# Tuning a nanobody against the protein O67189

The target, UniProt O67189: METTIFQFQKTFFTKPPKERVFVLHGEEQYLIRTFLSKLKEKYGENYTVLWGDEISEEEFYTALSETSIFGGSKEKAVVIYNFGDFLKKLGRKKKEKERLIKVLRNVKSNYVFIVYDAKLQKQELSSEPLKSVASFGGIVVANRLSKERIKQLVLKKFKEKGINVENDALEYLLQLTGYNLMELKLEVEKLIDYASEKKILTLDEVKRVAFSVSENVNVFEFVDLLLLKDYEKALKVLDSLISFGIHPLQIMKILSSYALKLYTLKRLEEKGEDLNKAMESVGIKNNFLKMKFKSYLKANSKEDLKNLILSLQRIDAFSKLYFQDTVQLLRDFLTSRLEREVVKNTSHGG

The starting nanobody, numbered sequentially along its chain: QVQLQESGGGLVQPGGSLRLSCAASGFTFSSYDMSWVRQAPGEGREWVSSISDSGGHTYYADSVKGRFTIARDNVKNTLYLLMDSLKSDDTAVYYCAKEDYDWDFSGYFDHWGQGTQVTVSS

Backbone model:
Amino acid sequence: METTIFQFQKTFFTKPPKERVFVLHGEEQYLIRTFLSKLKEKYGENYTVLWGDEISEEEFYTALSETSIFGGSKEKAVVIYNFGDFLKKLGRKKKEKERLIKVLRNVKSNYVFIVYDAKLQKQELSSEPLKSVASFGGIVVANRLSKERIKQLVLKKFKEKGINVENDALEYLLQLTGYNLMELKLEVEKLIDYASEKKILTLDEVKRVAFSVSENVNVFEFVDLLLLKDYEKALKVLDSLISFGIHPLQIMKILSSYALKLYTLKRLEEKGEDLNKAMESVGIKNNFLKMKFKSYLKANSKEDLKNLILSLQRIDAFSKLYFQDTVQLLRDFLTSRLEREVVKNTSHGG
Amino acid sequence: QVQLQESGGGLVQPGGSLRLSCAASGFTFSSYDMSWVRQAPGEGREWVSSISDSGGHTYYADSVKGRFTIARDNVKNTLYLLMDSLKSDDTAVYYCAKEDYDWDFSGYFDHWGQGTQVTVSS
Repeated sequence: METTIFQFQKTFFTKPPKERVFVLHGEEQYLIRTFLSKLKEKYGENYTVLWGDEISEEEFYTALSETSIFGGSKEKAVVIYNFGDFLKKLGRKKKEKERLIKVLRNVKSNYVFIVYDAKLQKQELSSEPLKSVASFGGIVVANRLSKERIKQLVLKKFKEKGINVENDALEYLLQLTGYNLMELKLEVEKLIDYASEKKILTLDEVKRVAFSVSENVNVFEFVDLLLLKDYEKALKVLDSLISFGIHPLQIMKILSSYALKLYTLKRLEEKGEDLNKAMESVGIKNNFLKMKFKSYLKANSKEDLKNLILSLQRIDAFSKLYFQDTVQLLRDFLTSRLEREVVKNTSHGG
Repeated sequence: QVQLQESGGGLVQPGGSLRLSCAASGFTFSSYDMSWVRQAPGEGREWVSSISDSGGHTYYADSVKGRFTIARDNVKNTLYLLMDSLKSDDTAVYYCAKEDYDWDFSGYFDHWGQGTQVTVSS
């Protein structure tokens, strides 16, 4: 089957589909991430992540066939990142691809989600094994939302708080963020806080708040320092954000979003994509943001970004499963990274 | 304020046909995906069909696929459900539903019509 992630969500969480294997891809990676977050919430300990560049062939096949012994349900949700790298490990032998297709076709108890970090081209979807997955499983696309739908969401959020936004102010905000959903969510939340008593937002106010308020209580400043590996300053900004009442989950959402976009950009560059075009494909259209992301790409390897994503996933899991303080987990992460930087800078003395 | 008004329900024999309509007002109809949802007596809500904002994509529950057709007219702000080959299992109140959007895009329906009764009896 072939469907959108919106329609897939409606059916998957209400009436389980008979298909067991799904490919998730698309330009709107935010929608894939929110779907996977709900999937993780539903499956808990039965939610398993596989990294195709790190896992052996036998471990991969074992994970697909293994049933859960936890909870009342025997089914697992198995999420696969870097499936292309796994395919490279298999090589070009037809026999190995046929084995992979056979295993995927015969998944019966589990759900398997093959997650791509970009929109796949028709040629990629028409190639094995994805061609076969389209026949016995499903292809789920997260296309970019129309500008009109994004505008209506933003208007709805202001209307819910009784805030009247001037048309030019709204258009400026949409252009500033490049219609990026994660960035819009953050800027809209700031503007709602700013206008909570005034109940009106003008263009001049949006120009001031959407950028200048960020200097004092700016999650983007924290993310910027972390991605540029200034962990000492990042720790200080983190403490400031918490003291101003920024919720740790908001910090985690922005950092995870940026890490995933950067990882996607690394992979698109490896495929030979023009960097400017690649940035637009992941929703980075603003020249200011493009300059920032170029700096982040220079400071971080693909491996750095993968390790960051894994660390953020672990922090999120520990805070939910063990009721540990998310702020302390973030602080511990940064302290560990700062200690590594100190050791690295002094290591020539042995 | 959002208003959804269903019509076209009634009593029909098995194998018969009905066309449901939903008049929409109070929002930009062409900007939202729309759905039909039904509720049989003593049961929970069952999603029946959805249509994209432009009308370019349609989706059906397995129980109605091939028998029901969803359509929309964005000029008249009207949603339709064409029901063919009706079965006793199709007996329910049918609701027109507007999709709600939040930052997580969870697909909640925020507004419902009053519903129109469809009864399929032998």

All structures and binding effects described here were computed, and none was measured.

## 1. Asp53→Tyr and His57→Ser

These two CDR2 replacements were predicted to improve binding. The starting nanobody had no reliable placement on the target, but now Tyr53 rested against target Gln152, while Ser57 made no lasting contact. Either replacement could have been responsible, and both went into the current lead.

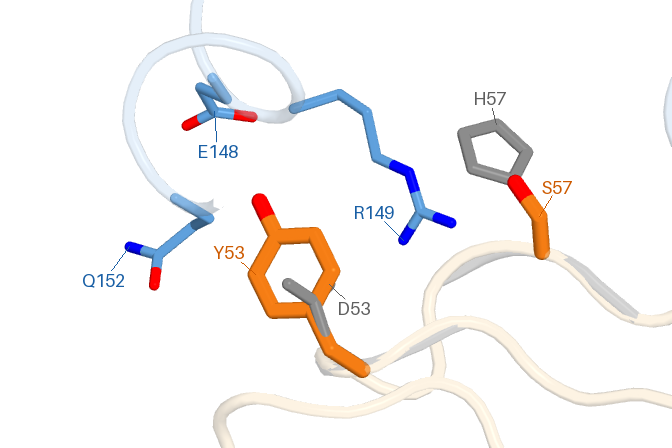
Asp53→Tyr and His57→Ser, with old side chains in gray, new ones in orange, and target Glu148, Arg149 and Gln152 in blue. Only one of the repeated predictions is pictured each time, with dashes for its possible hydrogen bonds; the text follows the consensus of the predictions, so the two can differ.

## 2. Tyr53→Asp, Ser57→His and Ser106→Asp

Predicted affinity was probably lower with these three replacements. Asp106 formed a salt bridge with target Lys38, which serine had only touched, and His57 met target Glu2 and Thr4. However, Asp53 lost hold of target Gln152, the nanobody shifted, and its Asp33 no longer paired with target Arg149. The losses may have outweighed the gains, and the current lead stayed.

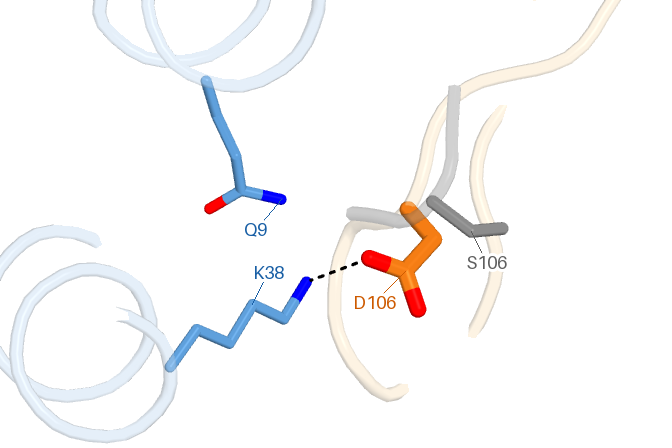
Ser106→Asp with target Gln9 and Lys38.

## 3. Tyr101→Glu and Asp104→Glu

Two glutamates in CDR3 were predicted to be severely damaging. Tyr101 had lain against target Phe6 and Leu153, and Asp104 had made a backbone hydrogen bond with target Thr34. Afterward, no convincing complex remained. A charge beside hydrophobic residues was a plausible cause, though neither replacement was tested alone. Both were dropped.

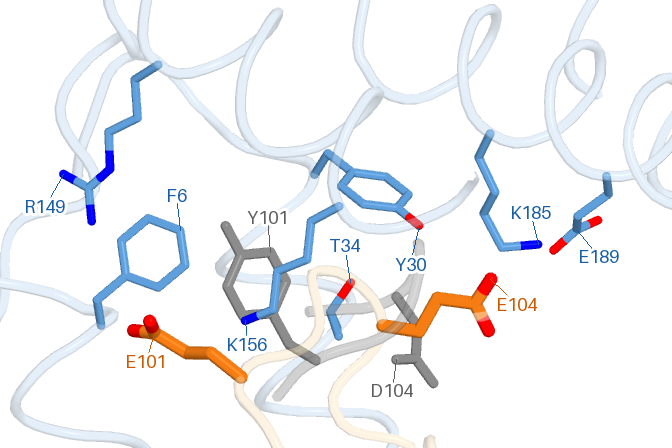
Tyr101→Glu and Asp104→Glu with target residues including Phe6, Thr34 and Lys185.

## 4. Tyr101→Phe

Predicted affinity increased greatly with Tyr101→Phe. Tyrosine had touched target Phe6 and Leu153, whereas phenylalanine nestled among Arg149, Gln152, Leu153 and Lys156, making a backbone hydrogen bond to that lysine. Nanobody Phe105 picked up target Phe6, and nanobody Asp100 lost both a salt bridge to target Lys156 and an unfavorable approach to target Glu160.

Removing the hydroxyl may have let the ring settle more easily against leucine and the carbon chains of its polar neighbors. This design became the current lead.

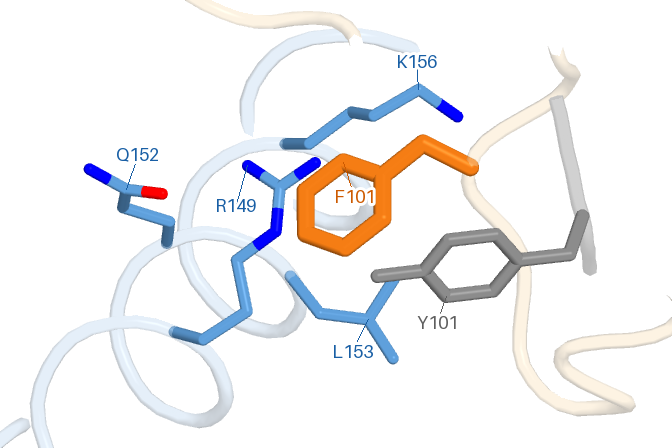
Tyr101→Phe with target Arg149, Gln152, Leu153 and Lys156.

## 5. Asp100→Glu

Lengthening Asp100 to glutamate left predicted affinity about the same. Neither acid made a persistent contact from this CDR3 position, which likely explained the indifference. The current lead kept aspartate.

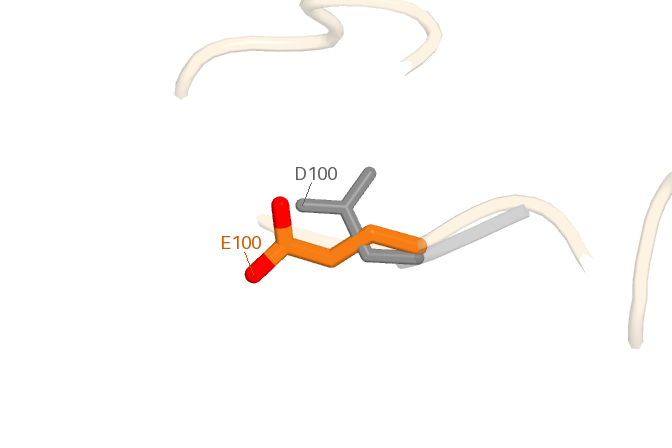
Asp100→Glu, with no target residue near enough to show.

## 6. Ser50→Tyr, Tyr53→Asp and Phe101→Tyr

This combination was predicted to be tolerated, with no clear gain. The nanobody shifted, and position 50 in CDR2 traded target Lys10 for contact with Thr4 and a hydrogen bond to Asn143. Asp53 only grazed target Ser146, while Tyr101 lay against target Phe6, Leu31, Leu145 and Arg149.

Tyrosine could therefore serve at 101 in this setting, perhaps because Tyr50 compensated. The current lead was unchanged.

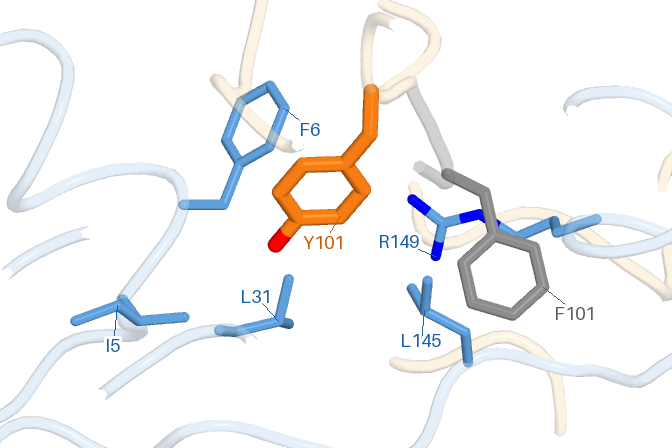
Phe101→Tyr with target Ile5, Phe6, Leu31, Leu145 and Arg149.

## 7. Asp33→Trp, Tyr53→Asp and Phe101→Tyr

With these replacements, the nanobody was expected to be a much weaker binder. Asp33 in CDR1 had formed a salt bridge with target Arg149, and the new design had no dependable binding position. The other two replacements had been tolerated alongside Tyr50, so either the bulky tryptophan or the absence of Tyr50 could have mattered. None was kept.

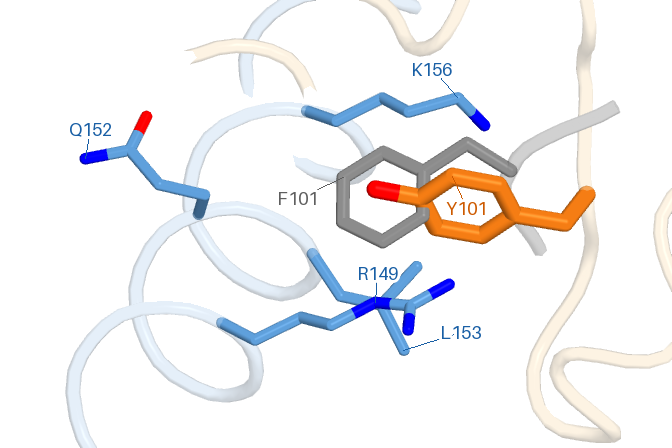
Phe101→Tyr with target Arg149, Gln152, Leu153 and Lys156.

## 8. Asp33→Glu, Ser50→Tyr, Asp100→Glu and Gly107→Ser

Predicted affinity decreased sharply with this set. In the current lead, Asp33 paired with target Arg149 and Ser50 touched target Lys10, while Asp100 and Gly107 had no regular partners. The altered nanobody could not be placed reliably. Since Tyr50 and Glu100 had been tolerated earlier, suspicion fell on positions 33 and 107, but the contacts could not settle it. The set was discarded.

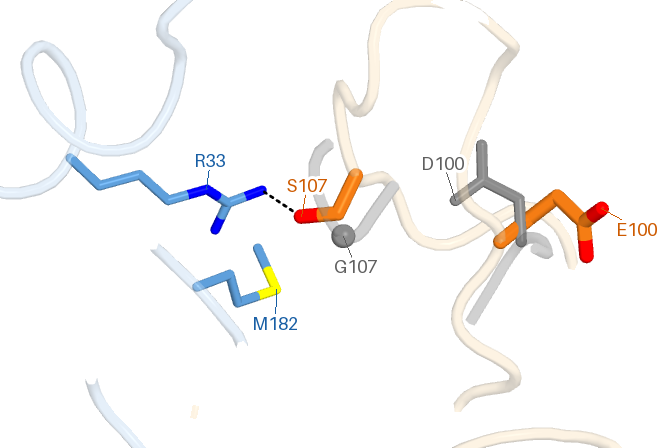
Gly107→Ser and Asp100→Glu with target Arg33 and Met182.

## 9. Ser50→Tyr, Ser52→Thr, Asp100→Glu and Phe109→Trp

Together, these four replacements were predicted to be advantageous. The nanobody repositioned, with Tyr50 meeting target Thr4 instead of Lys10. Two previously idle positions found partners: Thr52 touched target Asn143, and Glu100 formed a salt bridge with target Arg149. Trp109 in CDR3 lay against target Lys10, as phenylalanine had.

Glu100 had made no difference alone, so its new pairing apparently depended on the other changes. All four entered the current lead.

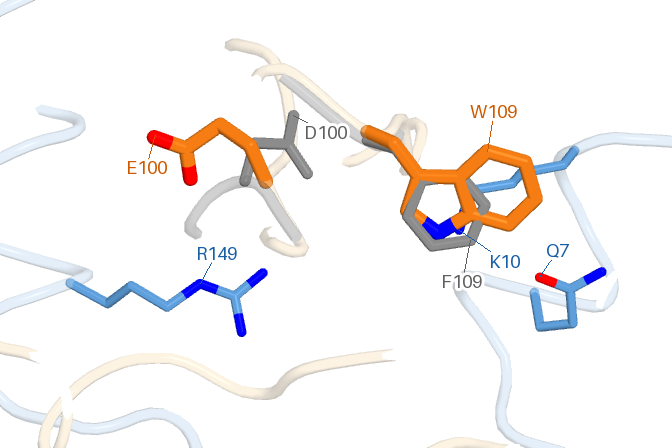
Phe109→Trp and Asp100→Glu with target Gln7, Lys10 and Arg149.

## 10. Tyr59→Lys, Trp103→Glu and Phe105→Asn

Exchanging these three aromatics for polar residues was predicted to impair binding greatly. Tyr59 in CDR2 had covered target strand residues Glu2, Thr3, Thr4 and Val141. In CDR3, Trp103 had lodged against target helix residues including Leu153 and Val188, and Phe105 against Tyr30, Leu31, Thr34, Leu153 and Leu181.

No credible complex survived, probably because charged or smaller polar groups could not replace those broad nonpolar faces. The current lead retained all three rings.

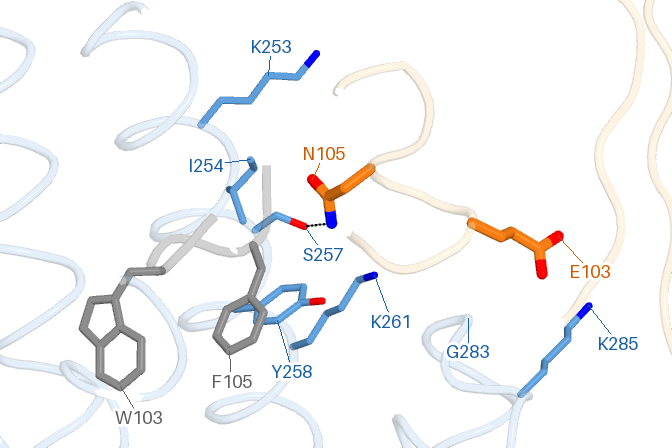
Phe105→Asn and Trp103→Glu with target residues including Lys253, Tyr258 and Lys285.

## 11. Ser57→Glu, Ser106→Thr and Trp109→Phe

Predicted affinity was far lower for this trio. Glu57 gained a salt bridge with target Arg149. Thr106 touched target Lys38 without serine's hydrogen bond to it, adding a backbone bond to target Gln9, and Phe109 stayed on target Lys10.

Meanwhile, the nanobody moved, and its Ser31 and Tyr32 lost their contacts with target Ser146, Glu148 and Arg149. The new charge pair may have drawn it into a poorer arrangement, although the contacts did not explain so large a drop. The design was set aside.

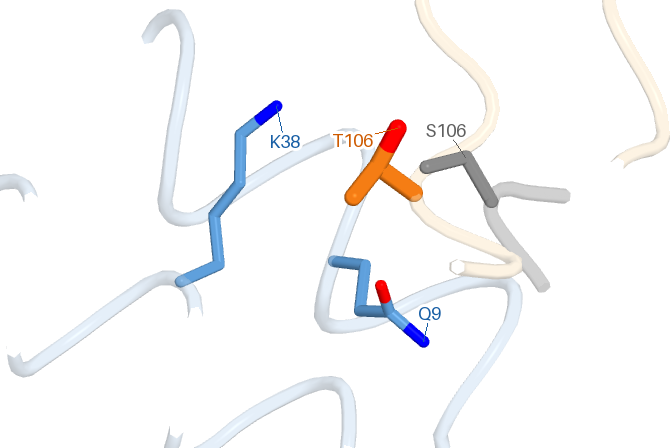
Ser106→Thr with target Gln9 and Lys38.

## 12. Tyr53→Asp

On its own, Tyr53→Asp left predicted affinity essentially unchanged. Tyrosine had leaned on target Leu145 and Ser146, while aspartate merely brushed Ser146. Elsewhere, nanobody Ser31 and Asp33 lost contacts, but Glu100 gained a salt bridge with target Lys156. The ring seemed dispensable in this background, though it remained in the current lead.

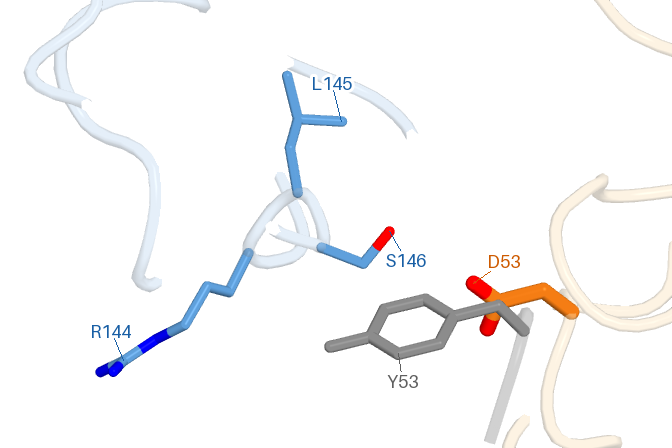
Tyr53→Asp with target Arg144, Leu145 and Ser146.

## 13. Gly107→Ala

The nanobody carrying Gly107→Ala was expected to be a stronger binder. Glycine had scarcely reached target Phe6 and Lys10, whereas alanine sat against both. Its methyl group probably filled a small gap and may also have steadied CDR3. The gain came despite loss of the salt bridge between nanobody Asp33 and target Arg149, and this design became the current lead.

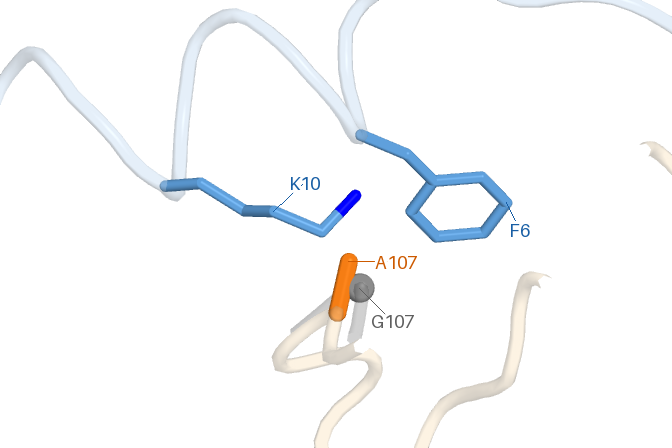
Gly107→Ala with target Phe6 and Lys10.

## 14. Trp103→Ala

Trimming Trp103 to alanine was predicted to impair binding. Tryptophan had spanned target Leu153, Val154, Lys157, Lys185 and Val188 and hydrogen-bonded to Glu189. Alanine reached only Lys157, and neighboring nanobody Asp104 lost its salt bridge with target Lys185. The site appeared to suit an indole, which offers both a wide nonpolar surface and a hydrogen bond donor. Trp103 was retained.

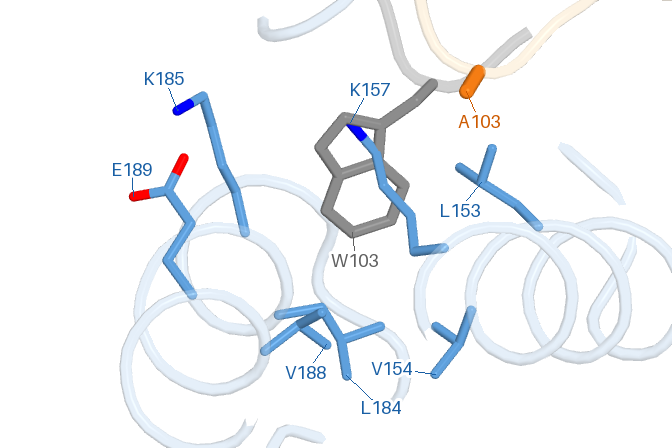
Trp103→Ala with target residues including Leu153, Lys157, Val188 and Glu189.

## The best design and its lessons

Design 13 was best overall, with far higher predicted affinity than the starting nanobody and a confidently modelled interface. It carried Ser50→Tyr, Ser52→Thr, Asp53→Tyr, His57→Ser, Asp100→Glu, Tyr101→Phe, Gly107→Ala and Phe109→Trp.

Its sequence: QVQLQESGGGLVQPGGSLRLSCAASGFTFSSYDMSWVRQAPGEGREWVSYITYSGGSTYYADSVKGRFTIARDNVKNTLYLLMDSLKSDDTAVYYCAKEEFDWDFSAYWDHWGQGTQVTVSS

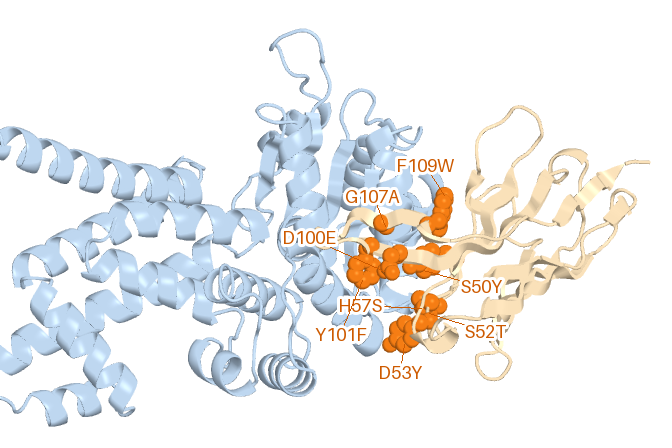
The whole final complex, with the target in pale blue, the nanobody in pale orange, and side chains that differ from the start as orange spheres.

The predictions favored an aromatic CDR3 covering the target's hydrophobic surface around Phe6, Leu31, Leu153 and Val188. Single replacements supported phenylalanine at nanobody position 101, tryptophan at 103 and a small alanine at 107. Phe105 in the same loop and Tyr59 on the target's strands also made extensive contacts, though they were tested only in a group.

Around this core, the favored design matched the target's basic residues with acidic or polar partners: nanobody Glu99 with target Lys10, Glu100 with Arg149 and Lys156, Asp104 with Lys185, and Ser106 with Lys38. Nanobody Tyr50, Thr52, Glu100 and Trp109 were favored as a set, while position 53 accepted either tyrosine or aspartate alongside them.

The predictions argued against shrinking nanobody Trp103 and against combinations that put charged or small polar groups in place of the core aromatics. Both designs that altered nanobody Asp33 also fared badly, with the cause unresolved. Finally, a new salt bridge did not ensure higher predicted affinity when the nanobody shifted and gave up other contacts.